Student: The target is regulatory protein AsnC from the TACK group: MATAYVLVNCELGSEEAVISELKSIEGVVEVRGTFGAYDILAKVESSQVEALRETITWKIRKIPKIRSTLTLMGIQGQE

The starting nanobody is: QVQLVESGGGLVQAGGSLRLSCAASGITLISYDVGWYRQAPGKERELVAGILSGSTRPYYADSVKGRFTISRDNAKNTVYLQMNSLKPEDTAVYYCAAEDEGASYLKYWGQGTQVTVSS

Predicted complex (target, then binder):
């Protein structure tokens, strides 16, 4: 099981809409609003690293109100 | 300086074909996730097709699946979009974009190429 943590910045005032869109994506298993340098944290899981990258790049980053993302790939066995 | 230059657009009859090219300078496209987007007047820009760095599987939007093919020629630092069975609904300005997966807000865009499909 491959895991990634995607930090998301979105347009001001769009946080709830972006959170809702993120929750609808298959493979996104947790979505939280955050305070600080980023607005939202999404946890993404998949059986394959390539499918994980596809979810992030083609499903998450296509959301119109997202300004930027930063992806942190999980390291298996470091927990 | 990074530049992406789209070419290959034009006027074509419905059912026809066009091949778009996105040539890059200042970056090496093999290291980037590359997407083709389109924007019709009055609509938001939408992702049409994409290919990840190092990936063997492209992504297609449902509306173009089976008609469009994205490909990469690393020797020419160019990404192509082969568009077959074109419909009037495909009329839009087509843009290529390159995204460095490590720098999540660095996204390079081309100037766009117009595709017009007449009925």
């Amino acid at each position: 099981m491959a895991t990634a943590y995607v930090l998301v910045n979105c347009e001001l005032g769009s946080e709830e809409a972006v959170i809702s869109e993120l929750k609808s994506i298959e493979g996104v298993v947790e979505v939280r609003g955050t305070f600080g340098a980023y607005d939202i944290l999404a946890k993404v899981e998949s059986s394959q690293v390539e499918a994980l990258r596809e979810t992030i790049t083609w499903k998450i980053r296509k959301i119109p109100k997202i300004r930027s993302t930063l992806t942190l790939m999980g390291i298996q066995g470091q927990e | 300086q990074v530049q992406l230059v789209e070419s290959g657009g034009g006027l074509v009859q419905a059912g026809g074909s066009l091949r778009l090219s996105c040539a890059a300078s200042g970056i090496t496209l093999i290291s980037y996730d590359v997407g083709w987007y389109r924007q019709a007047p009055g609509k938001e820009r939408e992702l049409v097709a994409g290919i990840l760095s190092g990936s063997t599987r492209p992504y297609y939007a449902d509306s173009v699946k089976g008609r469009f093919t994205i490909s990469r020629d690393n020797a020419k630092n160019t990404v192509y979009l082969q568009m077959n069975s074109l419909k009037p609904e495909d009329t839009a300005v087509y843009y290529c974009a390159a995204e460095d997966e490590g720098a999540s807000y660095l996204k390079y865009w081309g100037q766009g190429t117009q595709v017009t499909v007449s009925s």

All structures and binding effects here are predicted, not measured.

Suppose D33->H in CDR1 and A103->N in CDR3, numbered sequentially along the chain, were present. Would this nanobody become a poorer binder?

Tutor: No, it is predicted to be a far better one. H33 keeps the packing against target T57 and adds a hydrogen bond, while N103 reaches target L70, which alanine does not. Binder Y37 and E99 also engage target K62. Neither substitution can take sole credit, and both enter the parent sequence.

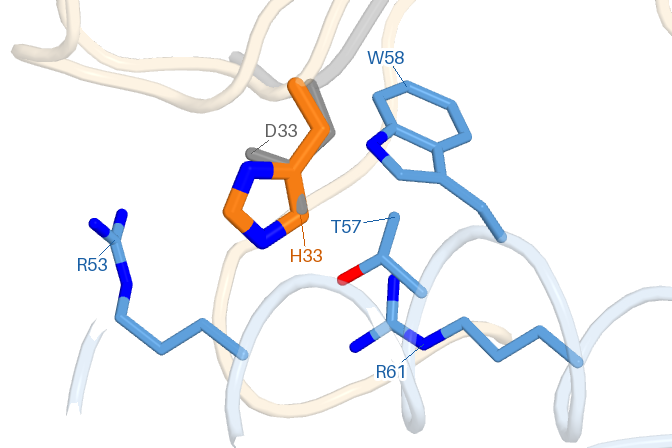
D33->H beside target R53, T57, W58 and R61, with the old side chain gray, the new one orange and the target blue. Throughout, dashed lines are the polar contacts of just the one model drawn; some don't hold up in repeat predictions, and the text doesn't count them.

Student: Does S104->T in CDR3 loosen the hold on the target?

Tutor: Yes, the modelled hold is much weaker. Threonine keeps the bonds to the backbone of target T69 but loses the one to its side chain, and binder Y37 and E99 release target K62. A branched residue may sit awkwardly against this strand.

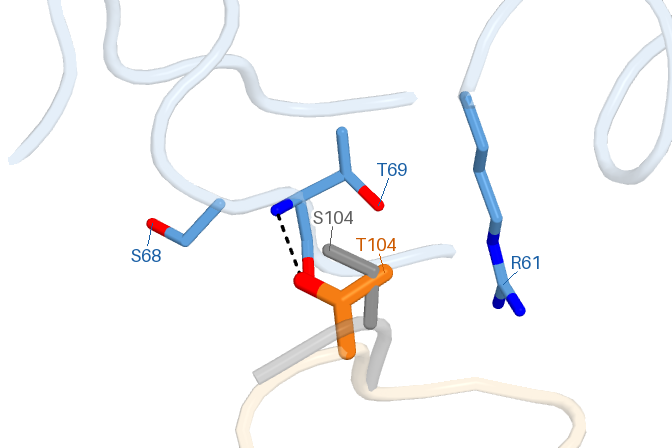
S104->T near target R61, S68 and T69.

Student: Does S55->W in CDR2 reduce affinity?

Tutor: Yes, predicted affinity falls sharply. Serine's hydrogen bond to target E50 gives way to packing, and some contact with target K62 goes. A carboxylate probably prefers a small hydroxyl to a bulky ring.

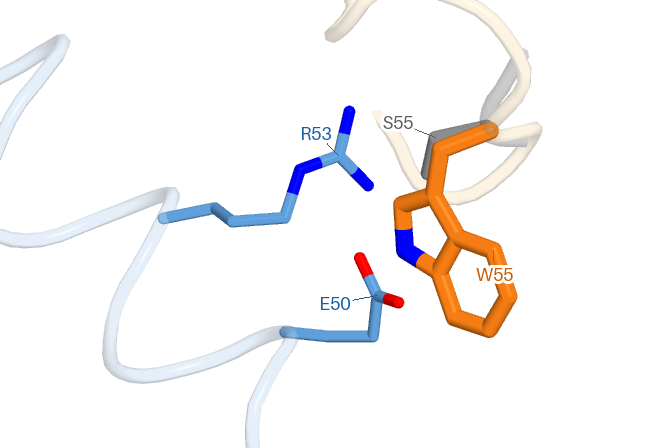
S55->W near target E50 and R53.

Student: Are E101->W and Y105->S, both in CDR3, neutral for binding?

Tutor: No, they are computed to be detrimental. W101 lies against target T71 and M73 but gives up the salt bridge to target R53, and S105 only grazes target S68, where tyrosine packs. Either loss could matter.

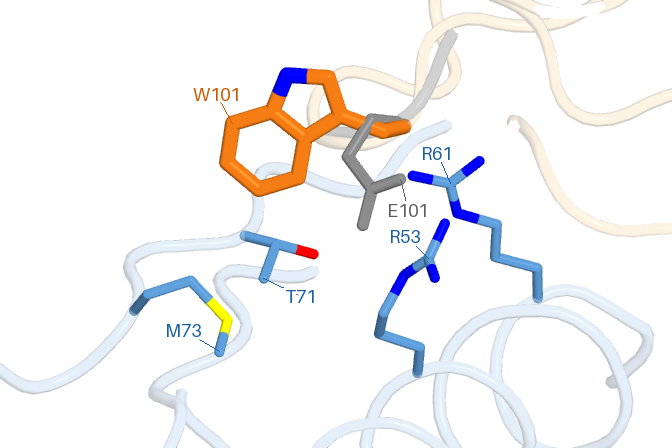
E101->W near target R53, R61, T71 and M73.

Student: Will the target be bound less tightly after S53->A in CDR2?

Tutor: No, more tightly, the predictions say, so A53 joins the parent sequence. The binder's backbone still bonds to target R53, and only serine's side-chain bond disappears. That hydroxyl is evidently dispensable, though the contacts don't explain the gain.

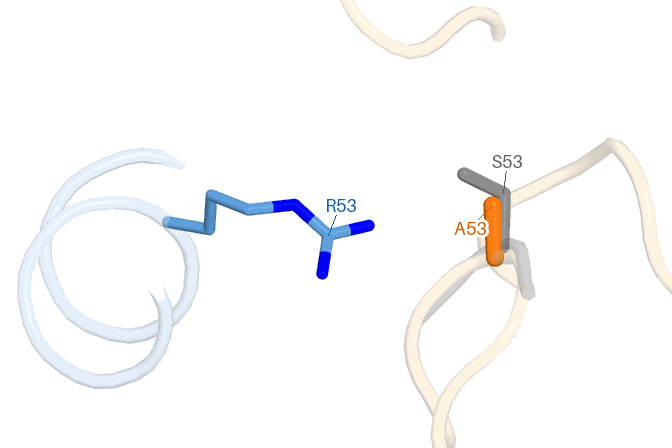
S53->A beside target R53.

Student: With D100->W and Y105->F in CDR3, would this be a poorer binder?

Tutor: Yes, a far poorer one in the model. W100 keeps the backbone bond to target R61, and F105 still rests on target S68. The losses lie elsewhere, as framework residues Y37 and L47 leave target K62. The bulky tryptophan might shift the loop, but this trial can't separate the substitutions.

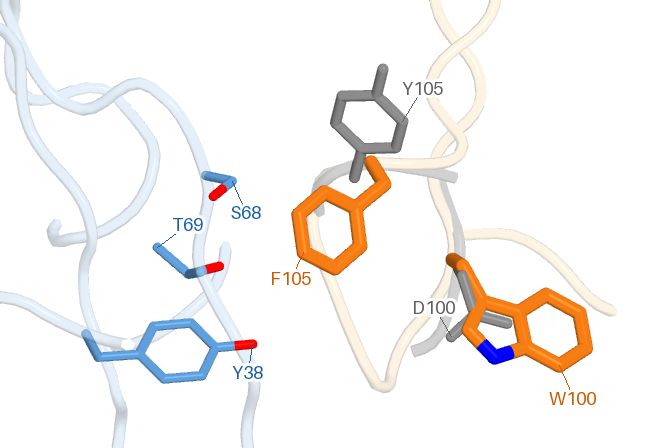
Y105->F and D100->W, with target Y38, S68 and T69.

Student: Do G102->Y and Y105->E in CDR3 weaken the hold?

Tutor: No, the predicted hold becomes firmer, and both are carried forward. Y102 keeps glycine's backbone pairing with target T71 and adds a ring against T71 and M73, plausibly covering nonpolar surface. E105 still touches target S68. Binder S104 trades its bond to the side chain of target T69 for packing, so that bond seems inessential.

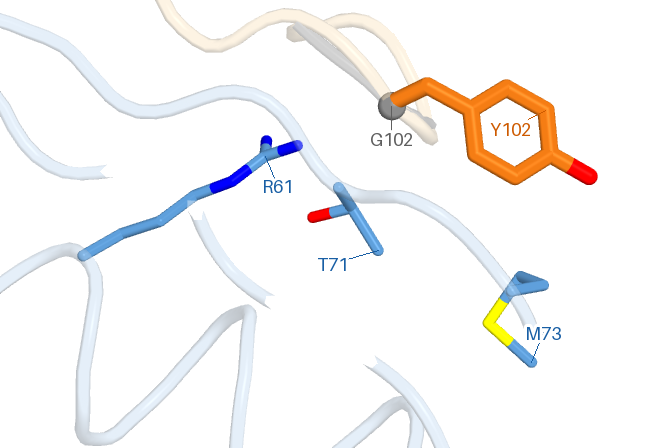
G102->Y near target R61, T71 and M73.

Student: Do I51->D in CDR2 and E99->D in CDR3 lower affinity?

Tutor: Yes, computed affinity drops steeply. Aspartate is a carbon shorter than glutamate, and D99 loses the salt bridges to target R61 and K62. Binder position 51 hardly meets target W58 either way, though a charge there could disturb the nanobody's core.

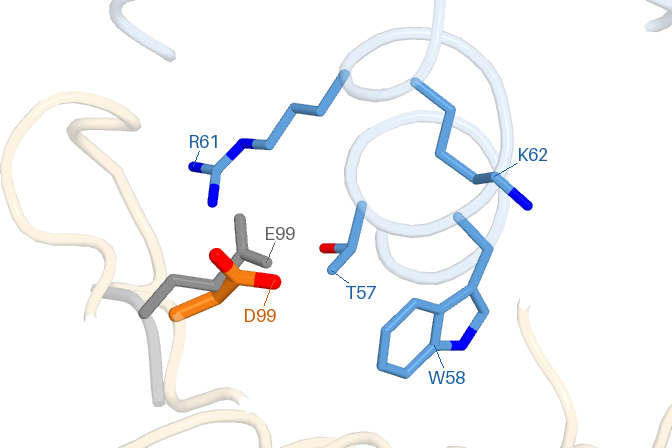
E99->D near target T57, W58, R61 and K62.

Student: Is pairing G50->N with S55->F in CDR2 a neutral change?

Tutor: No, it is predicted to be very detrimental. N50 gains a hydrogen bond to target W58, but binder L47 comes off that ring and Y37 leaves target K62. F55 loses the bond to target E50 and finds no lasting replacement.

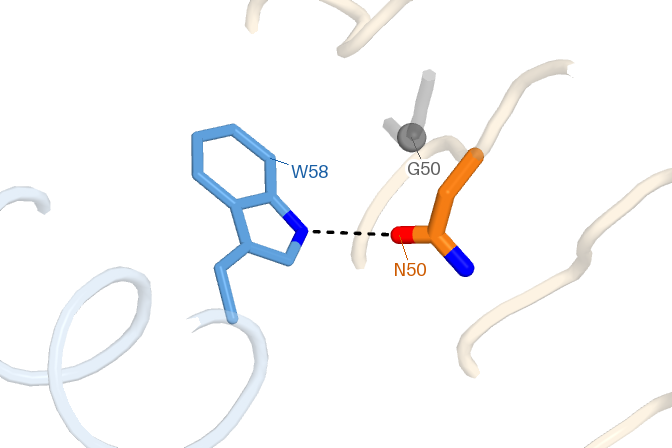
G50->N beside target W58.

Student: Will binding be less tight after Y59->F in CDR2?

Tutor: No, it is modelled as about equally tight. Both rings pack against target W58, suggesting the hydroxyl adds little. The parent sequence keeps tyrosine.

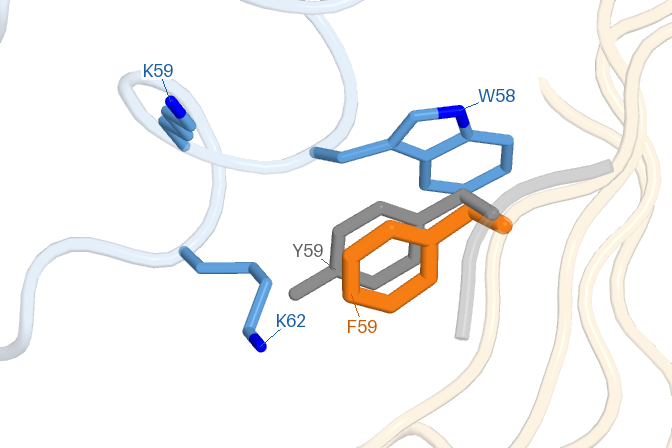
Y59->F near target W58, K59 and K62.

Student: Suppose CDR3 carried E99->D and E105->L. Would it bind more poorly?

Tutor: Yes, the prediction is poorer. L105 maintains contact with target S68, but D99 again forfeits both salt bridges, and binder Y37 parts from target K62. Glutamate's reach probably matters, although D99 is never tried alone.

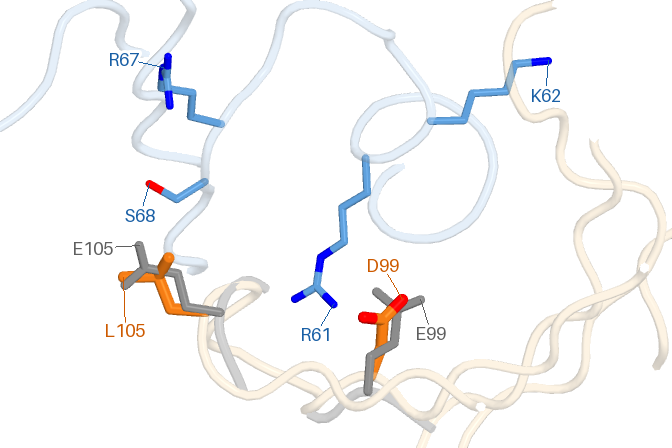
E99->D and E105->L near target R61, K62, R67 and S68.

Student: Do G50->A in CDR2 and S104->Q in CDR3 reduce the hold?

Tutor: Yes, the computed hold is greatly reduced. Yet A50 packs against target W58, which glycine only brushes, and Q104 adds hydrogen bonds to target R61 and T69. These contacts don't explain the decline; crowding is one possibility.

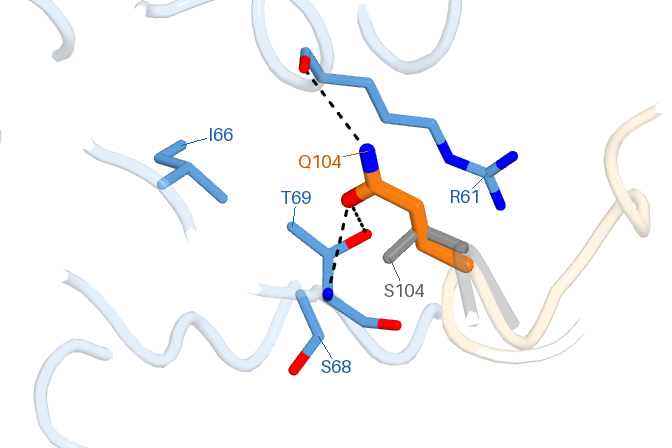
S104->Q near target R61, I66, S68 and T69.

Student: Does G50->W alone decrease affinity?

Tutor: Yes, predicted affinity decreases greatly. Tryptophan bonds to target E54 and packs against E54 and W58, but binder R57 loses its salt bridge to E54, and binder L52 leaves target T57. The ring seems to displace useful neighbours.

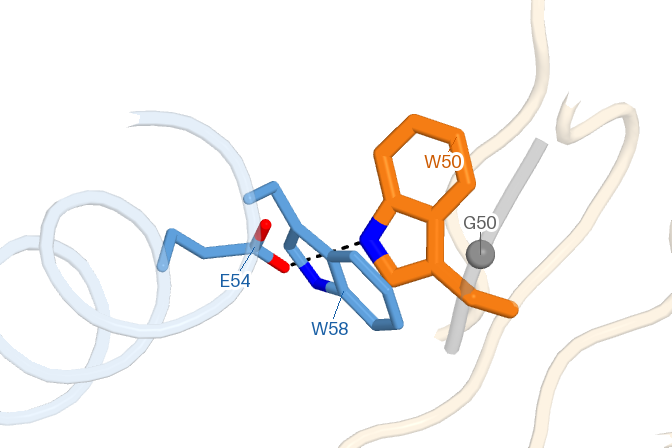
G50->W near target E54 and W58.

Student: Are G50->L in CDR2 and Y102->I in CDR3 neutral?

Tutor: No, they are strongly detrimental in the model. L50 meets target T57 and W58, while binder L52 loses target E54. I102 retains the backbone pairing but not the packing on target T71 and M73. Every replacement of binder G50 accompanies a decline, suggesting little room there, though only tryptophan is isolated.

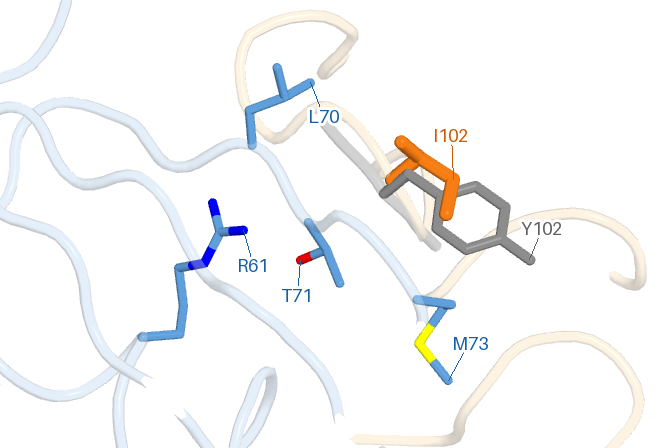
Y102->I near target R61, L70, T71 and M73.

Student: Will the target be held less tightly after G35->K in CDR1?

Tutor: No, about as tightly, by prediction, and the parent sequence keeps glycine. Lysine packs against target W58, while binder Y37 and E99 lose target K62. These changes may offset each other, so losing K62 doesn't always mean a decline.

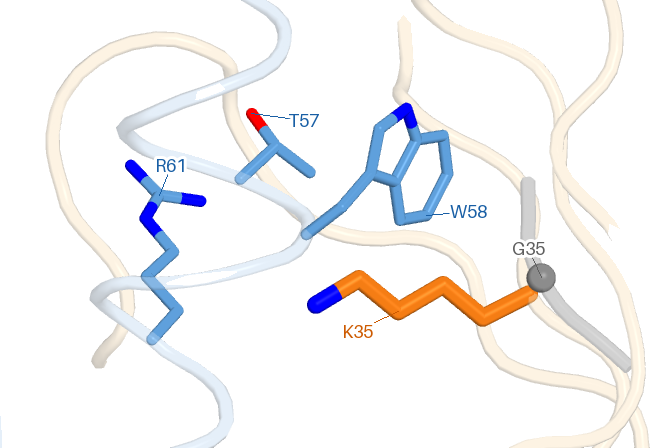
G35->K near target T57, W58 and R61.

Student: If A53->S in CDR2 and Y102->G in CDR3 restored those starting residues, would this be a poorer binder?

Tutor: Yes, a poorer one is expected. S53 regains its side-chain bond to target R53, while G102 keeps the backbone pairing but loses the packing on target T71 and M73. This fits the earlier gains without isolating either position.

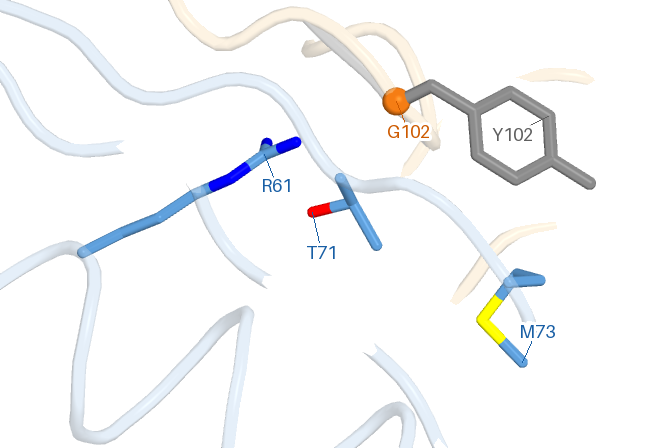
Y102->G near target R61, T71 and M73.

Student: Which design is best overall?

Tutor: The one with D33->H, S53->A, G102->Y, A103->N and Y105->E, predicted to bind far better than the start: QVQLVESGGGLVQAGGSLRLSCAASGITLISYHVGWYRQAPGKERELVAGILAGSTRPYYADSVKGRFTISRDNAKNTVYLQMNSLKPEDTAVYYCAAEDEYNSELKYWGQGTQVTVSS

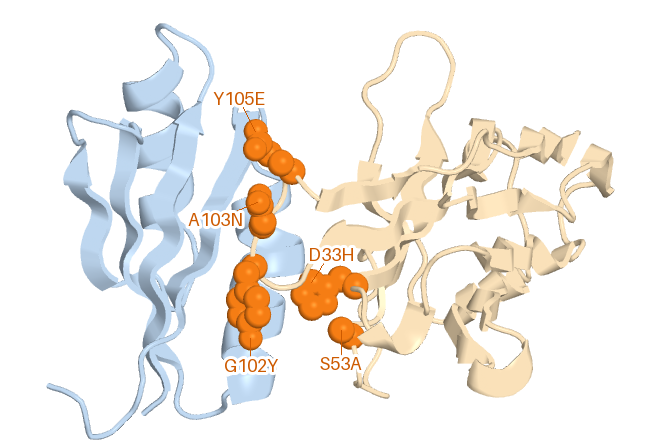
The final complex, target pale blue and binder pale orange, with side chains that differ from the start as orange spheres.

Student: What does this target want from a binder?

Tutor: Along the target's helical face, the predictions favor nonpolar or aromatic side chains at binder 47, 52 and 59 around W58, histidine at 33 against T57, alanine at 53, and a small hydrogen-bond donor at 55 for E50. They favor complementary charges too: binder R57 for target E54, binder E101 for target R53, and a full-length glutamate at 99 for target R61 and K62, with binder Y37 also meeting K62.

Along the target's strand, they favor backbone pairing from binder 102 and 104 to T71 and T69, with tyrosine at 102 covering M73, asparagine at 103 against L70, and serine at 104.

They disfavor replacing binder G50, enlarging 55 or 104, and shortening 99, although some of that evidence comes from paired substitutions. Extra contacts alone don't ensure better predicted binding.